# Redesigning a nanobody against a bacterial cysteine hydrolase

A single glutamate stands out on the surface considered here. It sits on a strand of a bacterial cysteine hydrolase, followed directly by an isoleucine and a methionine, so a negative charge lies beside a greasy patch. The binder is a nanobody, a single antibody domain that meets its target mainly through three loops, CDR1 to CDR3. No binding was measured: both the structures and the effects described below are the output of a structure prediction model. Residue numbers simply count along each chain as shown, not by an antibody numbering scheme.

Target sequence: MNITDVAVLVIDMQQDFLSPASPLFVAGGPAMVPNLQRALKAARSANASIIHATRRHRATGIDVDQSRRALFAETGGFLVAGTPGAEELPQLAPTSGDFTVVKTRWSAFFATDLDALLRRLGTHRLILTGVQTPNCIRATANDALSLDYATTVLSDATASQTDEIQLSNLRDLAAMGVEIMTVSQFELSLGL

Starting binder sequence: QVQLVETGGGLVQAGGSLRLSCAASGSTEGLGSMGWFRQAPGKEREFVATINLLVDKTYYADSVKGRFTISRDNGKNMVYLQMHSLKPEDTAIYYCAAESLLYSAPLKENYYWGQGTQVTVSS

Computed backbone of the complex, before any changes:
Amino acid sequence: MNITDVAVLVIDMQQDFLSPASPLFVAGGPAMVPNLQRALKAARSANASIIHATRRHRATGIDVDQSRRALFAETGGFLVAGTPGAEELPQLAPTSGDFTVVKTRWSAFFATDLDALLRRLGTHRLILTGVQTPNCIRATANDALSLDYATTVLSDATASQTDEIQLSNLRDLAAMGVEIMTVSQFELSLGL
Amino acid sequence: QVQLVETGGGLVQAGGSLRLSCAASGSTEGLGSMGWFRQAPGKEREFVATINLLVDKTYYADSVKGRFTISRDNGKNMVYLQMHSLKPEDTAIYYCAAESLLYSAPLKENYYWGQGTQVTVSS
Repeated sequence: MNITDVAVLVIDMQQDFLSPASPLFVAGGPAMVPNLQRALKAARSANASIIHATRRHRATGIDVDQSRRALFAETGGFLVAGTPGAEELPQLAPTSGDFTVVKTRWSAFFATDLDALLRRLGTHRLILTGVQTPNCIRATANDALSLDYATTVLSDATASQTDEIQLSNLRDLAAMGVEIMTVSQFELSLGL
Repeated sequence: QVQLVETGGGLVQAGGSLRLSCAASGSTEGLGSMGWFRQAPGKEREFVATINLLVDKTYYADSVKGRFTISRDNGKNMVYLQMHSLKPEDTAIYYCAAESLLYSAPLKENYYWGQGTQVTVSS
């Protein structure tokens, strides 16, 4: 694998997605975190670019998806910029040299500068990690394929609400032309 | 629980060929990969080859590239290692290994292992 044209996306690994008390909790998320840490260690050792995509809303909720506006009002907000719920888990927080992209929708590409950033980095292959596989991961993968990126999902560094949901979505992604790897296979592809 | 059973080991002269088979049984729906590791006397177990069961992508250790081929049947339950141009340094116990597609534990601790089959390459 030519590592100079690979970027790893860390998608929505934020406290509101990973805290059981949150209305947005992803049940498979906490158990997956150590695997994602392994993937990032491998990527950094190989000098791949790392980009953190996070969802952050204005406190008023003006930029919340229509389908979630009622939930946002009812719960008093989620993923609000500047609050603990919007922060990434400390063990996955950006380090020096990492990039960040802020989104308000499912796809990390939608209405963001992600494509421009990736073009400037010379990226041809995206490695998708994070949550939630049927949602932000799937929407981002669809856009990546449409923009002609080679697209890989790390099956054990992404997560869903249940194993059945995870497996079903990984099968659909593979059928669409997304490469599916475990973190172990990703490490092997890097010569580690 | 997944159970792995290897067959096809044996004695062969240098330059010869062998084909190893691994049958998986039990709860195989969530397997993401199957492959082979080997352990020579006095050495650590080392990676040989693996195949991703979802997309059929294969990976090889540098020491076996071009000589060994991993493949599988139409289902997920049988994986083969075709070994050509065998060398004395290929002598080892060959272990079938399987990894969950859906990791629920923090590290590589959820590998399933077979009991191994001996491959001996005489000079």

The glutamate is E179 of the target, and its neighbors are I180 and M181. Around them lie a helix bearing D163, Q166, L167, L170 and A174, a loop with S155 and D156, a second helix with N35 and R38, and the segment from T182 to S189. In the starting model, the binder's CDR2 covers the strand: K57 forms a salt bridge with E179, N52 hydrogen-bonds to Q185 and to the backbone of I180, and L54 rests on L170, A174 and I180. CDR3 reaches the loop and both helices through E99, L101, L102 and Y103. This starting binder is the first working design; each variant is compared with the working design of its moment and replaces it only if predicted to be better.

## 1. P106→R

When P106→R is put into the binder, predicted affinity for the target holds, and the working design stays as it is. P106 lies in CDR3, where it only grazes the target's R38. The arginine instead comes loosely near D163, while L101 of the binder loses its packing on L170. A weak attraction between opposite charges may offset that lost nonpolar contact, which would fit the unchanged result.

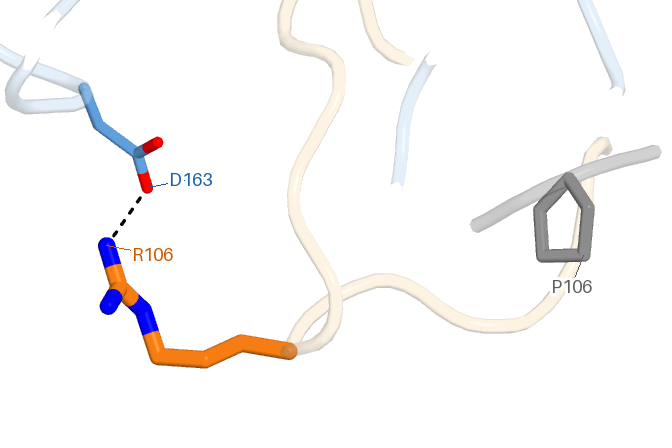
Close-up of P106→R near target residue D163, with the old side chain in gray, the new one in orange and the target in blue; the old binder is laid onto the new pose. These views use one predicted model apiece and draw its polar contacts as dashes; the text counts only contacts that most of the models share.

## 2. L102→Q

Computationally, the binder carrying L102→Q binds unfavorably compared with the working design, and the substitution is dropped. L102 is a CDR3 residue whose side chain packs on D163, Q166 and L167 of the target helix. The model does not place the glutamine reliably, so its new contacts cannot be read. The likely reason for the loss is polarity: an amide is a poorer partner for L167 than a nonpolar side chain.

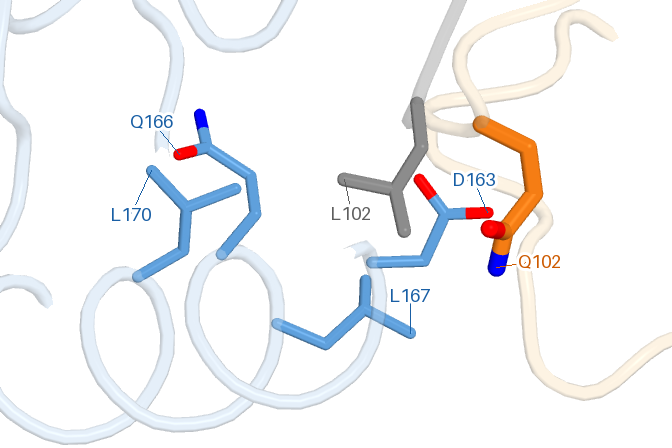
Close-up of L102→Q beside target residues D163, Q166, L167 and L170.

## 3. L54→F

Given L54→F, the variant is expected to surpass the working design in binding the target, so it becomes the new working design. Position 54 is in CDR2, and both side chains pack on the same three target residues, L170, A174 and I180. What changes locally is the side chain itself: phenylalanine is larger and aromatic, and probably offers more nonpolar surface to this patch. Elsewhere, Y103 of the binder gains packing on G28, M32 and A159.

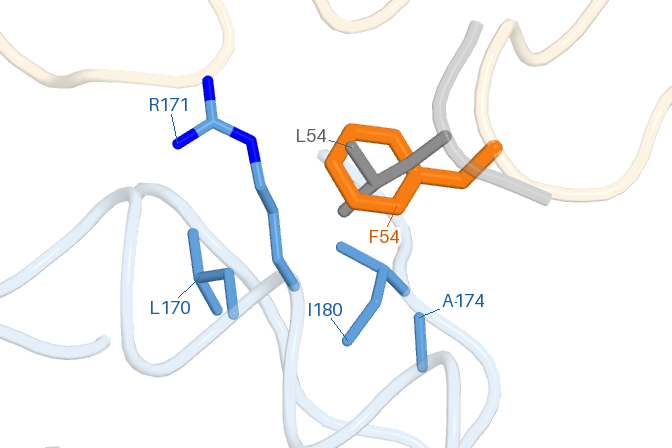
Close-up of L54→F beside target residues L170, R171, A174 and I180.

## 4. Y111→L

With Y111→L, the binder likely ranks far below the working design, which is kept. Y111 belongs to CDR3 and makes only slight contact with the target's S184. The leucine has no dependable predicted position. The substitution removes both a hydroxyl and an aromatic ring, and losing the polar group near a serine may matter. Even so, so slight a contact does not account for so large a predicted drop.

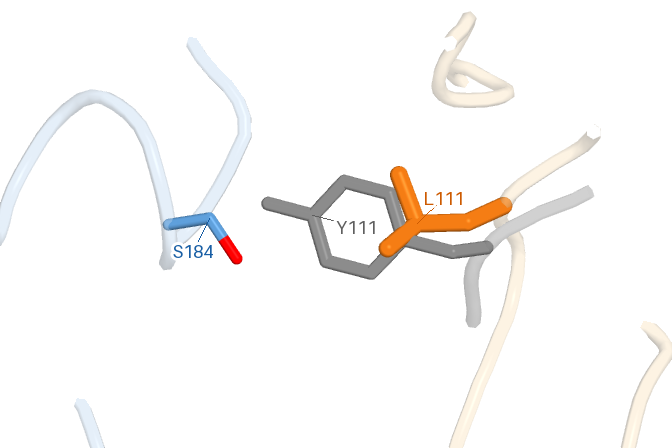
Close-up of Y111→L beside target residue S184.

## 5. N110→L

When N110→L is introduced, predicted affinity for the target falls, and the working design is unchanged. In CDR3, N110 lies loosely against N35, R38 and D156, all polar or charged. The leucine touches only N35, and lightly. Other binder contacts go too: F54 leaves A174, Y59 leaves S189, and the backbone hydrogen bond from L101 to S155 disappears. A nonpolar side chain is probably a poor match for such polar surroundings.

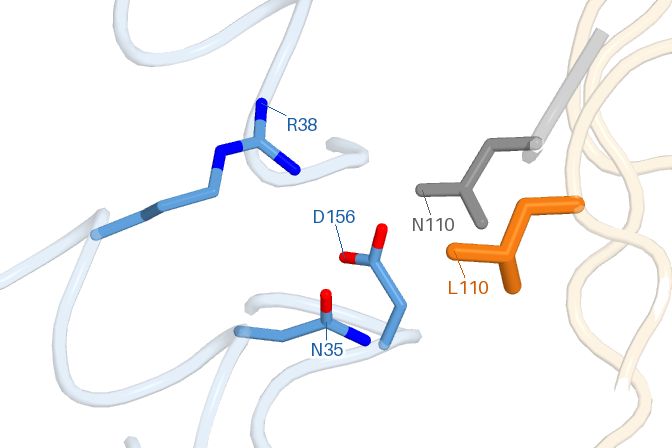
Close-up of N110→L beside target residues N35, R38 and D156.

## 6. N52→H

Computationally, the binder carrying N52→H binds far less favorably than the working design, so N52 remains. This CDR2 asparagine is among the busiest residues in the interface: its side chain hydrogen-bonds to the backbone of I180 and to Q185, and also packs on Q185. The histidine is not confidently placed, so there is no evidence that it recovers any of this. Histidine can also hydrogen-bond, which suggests that its larger ring, rather than a lack of polarity, is the problem.

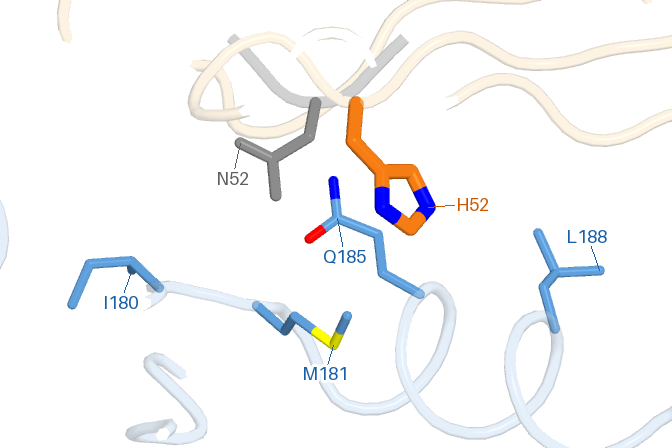
Close-up of N52→H beside target residues I180, M181, Q185 and L188.

## 7. S100→A

Given S100→A, the variant is expected to surpass the working design in binding the target, and it is carried forward alongside F54. S100 sits in CDR3 and only skims the target's T182; the alanine does the same. The hydroxyl has no clear partner, so losing it should cost little, but that does not explain a gain. The other changes are mixed: V55 now packs on I180, Y59 on M181 and L102 on S155, while F54 leaves A174 and Y59 leaves L188 and S189. The contacts leave the improvement largely unexplained.

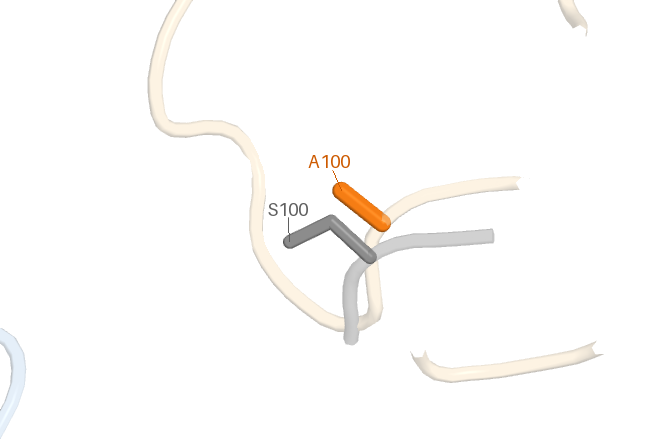
Close-up of S100→A, with no target residue close enough to be drawn.

## 8. G30→R

With G30→R, the binder likely ranks below the working design, which therefore keeps its glycine. G30, in CDR1, has no lasting contact with the target. The arginine gains two, a salt bridge with D163 and packing on L167. Yet the surrounding contacts shift: F54 trades L170 for A174, Y59 trades M181 for S189, V55 loses I180, and L101 gains L170. The new charge pairing is perhaps offset by this rearrangement, a reminder that an added salt bridge need not improve the whole.

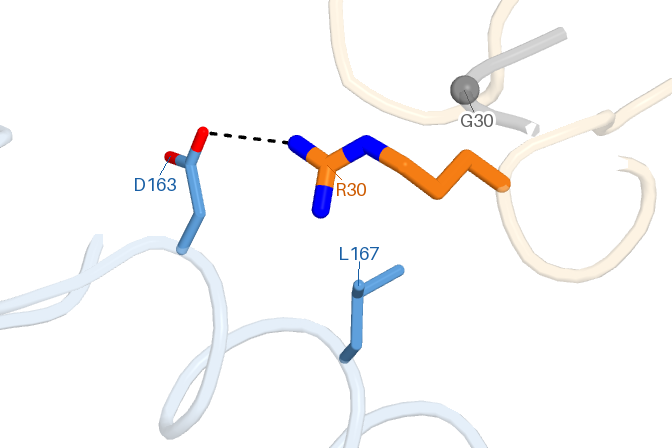
Close-up of G30→R beside target residues D163 and L167.

## 9. K57→R

When K57→R is made, predicted affinity for the target falls, and the lysine stays. Position 57 is the CDR2 residue that faces E179, the glutamate of the opening. Lysine and arginine are both positively charged, and each forms the salt bridge with E179. The key contact thus survives, and nothing else in the predicted contacts explains the loss.

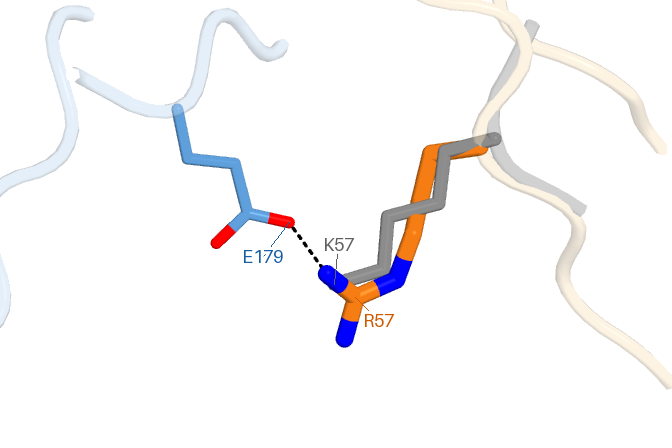
Close-up of K57→R beside target residue E179.

## 10. N110→Y

Computationally, the binder carrying N110→Y binds far less favorably than the working design, and the substitution is discarded. N110 now makes only light contact with R38 of the target; the tyrosine has no lasting contact at all. Y103, also in CDR3, loses its packing on G28 and A159. Tyrosine is much larger than asparagine, and its bulk probably disturbs this part of the loop. Leucine, also bulkier and less polar than asparagine, is predicted to be unfavorable here as well.

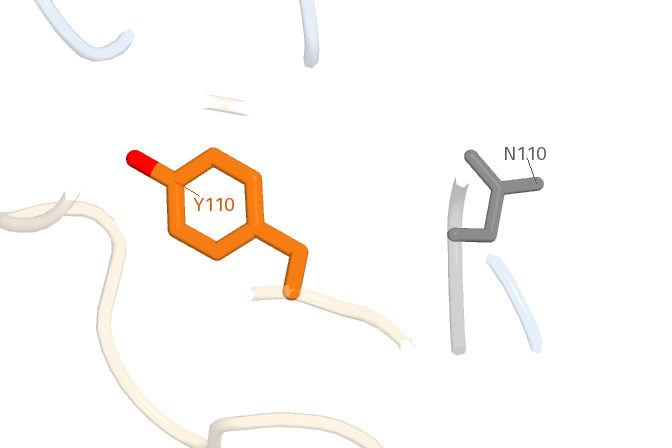
Close-up of N110→Y, with the old binder laid onto the new pose and no target residue close enough to be drawn.

## 11. L101→E

Given L101→E, the variant is expected to fall far short of the working design in binding the target, and L101 is retained. This CDR3 leucine packs on S155, and its backbone hydrogen-bonds to the same residue. No reliable placement is available for the glutamate, so the fate of both contacts is uncertain. A plausible reason for the drop is the negative charge, which replaces a nonpolar side chain close to the target's own acidic D156.

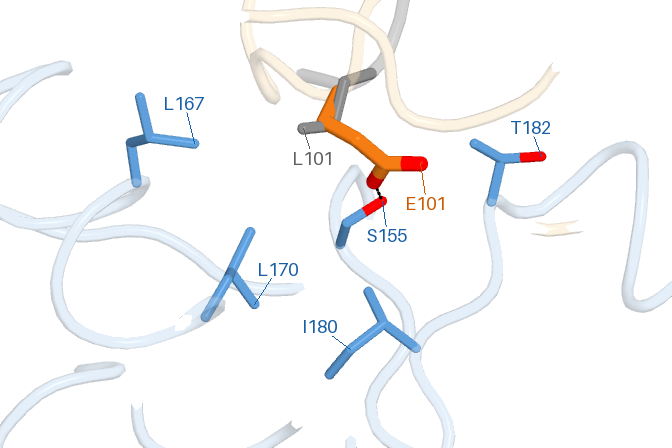
Close-up of L101→E beside target residues S155, L167, L170, I180 and T182.

## 12. V55→I

With V55→I, the binder likely ranks far below the working design, so the valine stays. V55, in CDR2, packs on I180. The isoleucine keeps that contact and adds E179, while Y103 and L107 of the binder both gain packing on N35 and Y103 gives up G28 and A159. By contacts alone this looks like a fair exchange. The slightly larger side chain may crowd the strand, but the listed contacts do not explain the size of the loss.

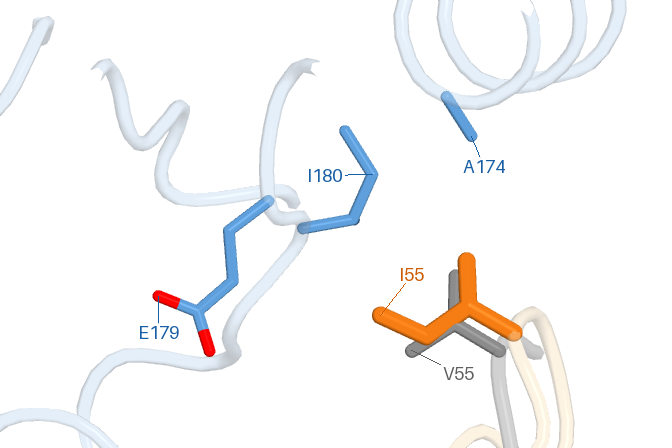
Close-up of V55→I beside target residues A174, E179 and I180.

## 13. G30→R, V55→S and K57→R

When G30→R, V55→S and K57→R are introduced together, predicted affinity for the target rises, and all three join F54 and A100 in the working design. R30 forms a salt bridge with D163 and packs on L167, where G30 had no steady contact. S55 only brushes E179, whereas V55 packed on I180. R57 keeps the salt bridge with E179, although it also lies near the like charge of R125. Around them, S33 gains Q185, F54 moves from L170 and R171 to A174, and Y59 moves from M181 to L188.

G30→R and K57→R were each predicted to be unfavorable alone in this same background, so neither is a gain in its own right. V55→S has not been tested alone, and the credit belongs to the combination. One possibility is that the smaller, polar serine makes room for the two arginines.

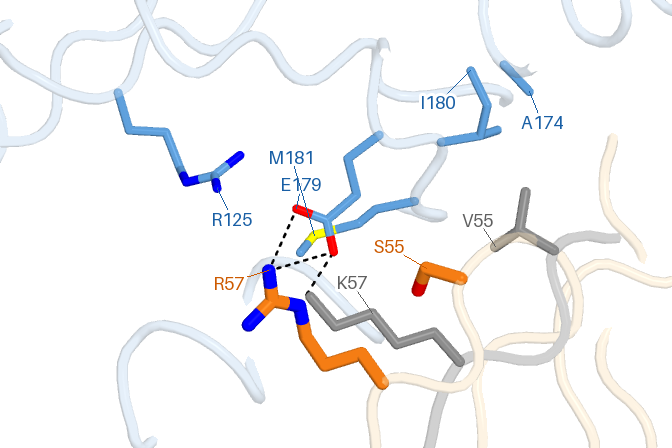
Close-up of the K57→R and V55→S substitutions beside target residues R125, A174, E179, I180 and M181.

## 14. S33→G

Computationally, the binder carrying S33→G binds comparably to the working design, which is left unchanged. S33 is a CDR1 residue that packs on Q185 of the target. Glycine, with no side chain to offer, only grazes it, but the backbone of the neighboring G32 gains a hydrogen bond to Q185. The new bond probably compensates for the lost packing.

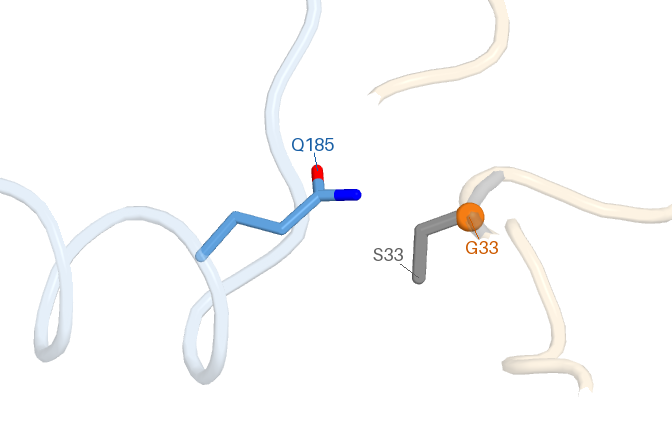
Close-up of S33→G beside target residue Q185.

## 15. E109→G

Given E109→G, the variant is expected to equal the working design in binding the target, so E109 is kept. This CDR3 residue has no steady contact with the target, and neither does its replacement. Removing a negative charge that has no partner probably costs little.

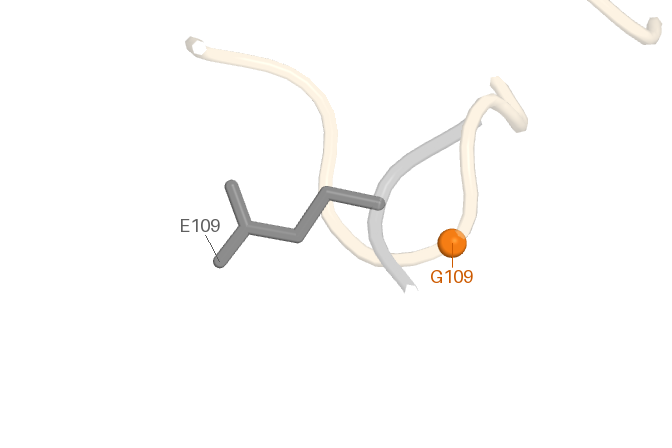
Close-up of E109→G, with no target residue close enough to be drawn.

## 16. L107→Y

With L107→Y, the binder likely ranks alongside the working design, and L107 remains. The leucine, in CDR3, packs on the target's N35; the tyrosine makes no steady contact. A nonpolar side chain against a polar asparagine is probably a weak pairing, which would explain why its loss goes unpunished.

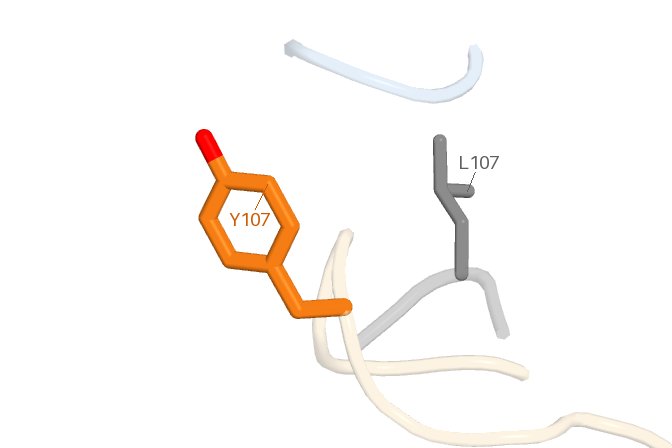
Close-up of L107→Y, with the old binder laid onto the new pose and no target residue close enough to be drawn.

## The final design

The best design overall is the working design formed in variant 13. It differs from the starting binder by G30→R, L54→F, V55→S, K57→R and S100→A, and is predicted to bind far better than that starting point.

Final binder sequence: QVQLVETGGGLVQAGGSLRLSCAASGSTERLGSMGWFRQAPGKEREFVATINLFSDRTYYADSVKGRFTISRDNGKNMVYLQMHSLKPEDTAIYYCAAEALLYSAPLKENYYWGQGTQVTVSS

Its interface is modelled with confidence. R30 and R57 pair with D163 and E179, N52 keeps its hydrogen bonds to Q185 and the backbone of I180, and F54 packs on A174 and I180. In CDR3, E99 hydrogen-bonds to T182 and S184 despite the nearby like charge of D156, L101 and L102 cover the loop and helix, Y103 packs on A31, M32, N35 and D156, and Y111 now hydrogen-bonds to S184.

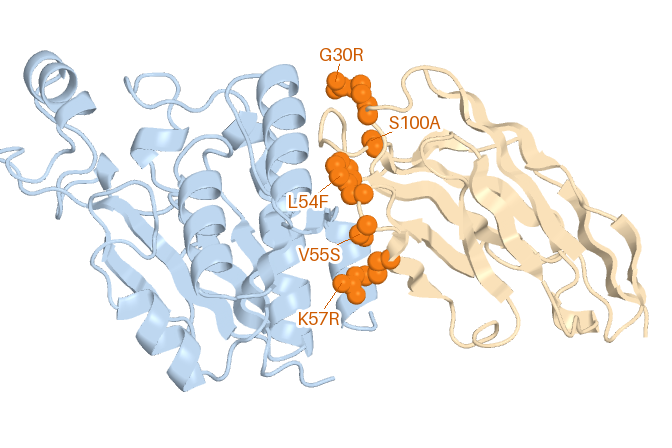
The whole final complex, with the target in pale blue, the binder in pale orange and the side chains that differ from the start as orange spheres.

## What this target wants from a binder

The predictions favor a binder that holds the strand with CDR2 and the loop and helices with CDR3. At position 54, facing A174 and I180, they favor a large aromatic side chain over a smaller nonpolar one. Position 52 calls for asparagine, whose hydrogen bonds to I180 and Q185 are not visibly replaced by histidine. Positions 101 and 102 call for leucine: a charge at the first and a polar amide at the second are both predicted to be costly. Position 111 favors tyrosine over leucine, though the reason is less clear, and position 100 favors alanine over serine without a clear explanation from contacts.

The target's acidic residues, E179 and D163, invite positive charge, but with a caution. Arginine at position 30 or 57 is unfavorable alone and helpful only in the combination that also places serine at 55. At 55 itself, isoleucine is to be avoided; serine is supported only as part of that set. Position 110 is best left as asparagine, since both leucine and tyrosine are predicted to weaken binding. Positions 33, 106, 107 and 109 tolerate the single changes tried, so they carry little of the predicted affinity and may leave room for other needs.

The broader lesson is that contacts are a guide, not a verdict. A new salt bridge can accompany a predicted loss, and a substitution that fails alone can belong to a set that succeeds.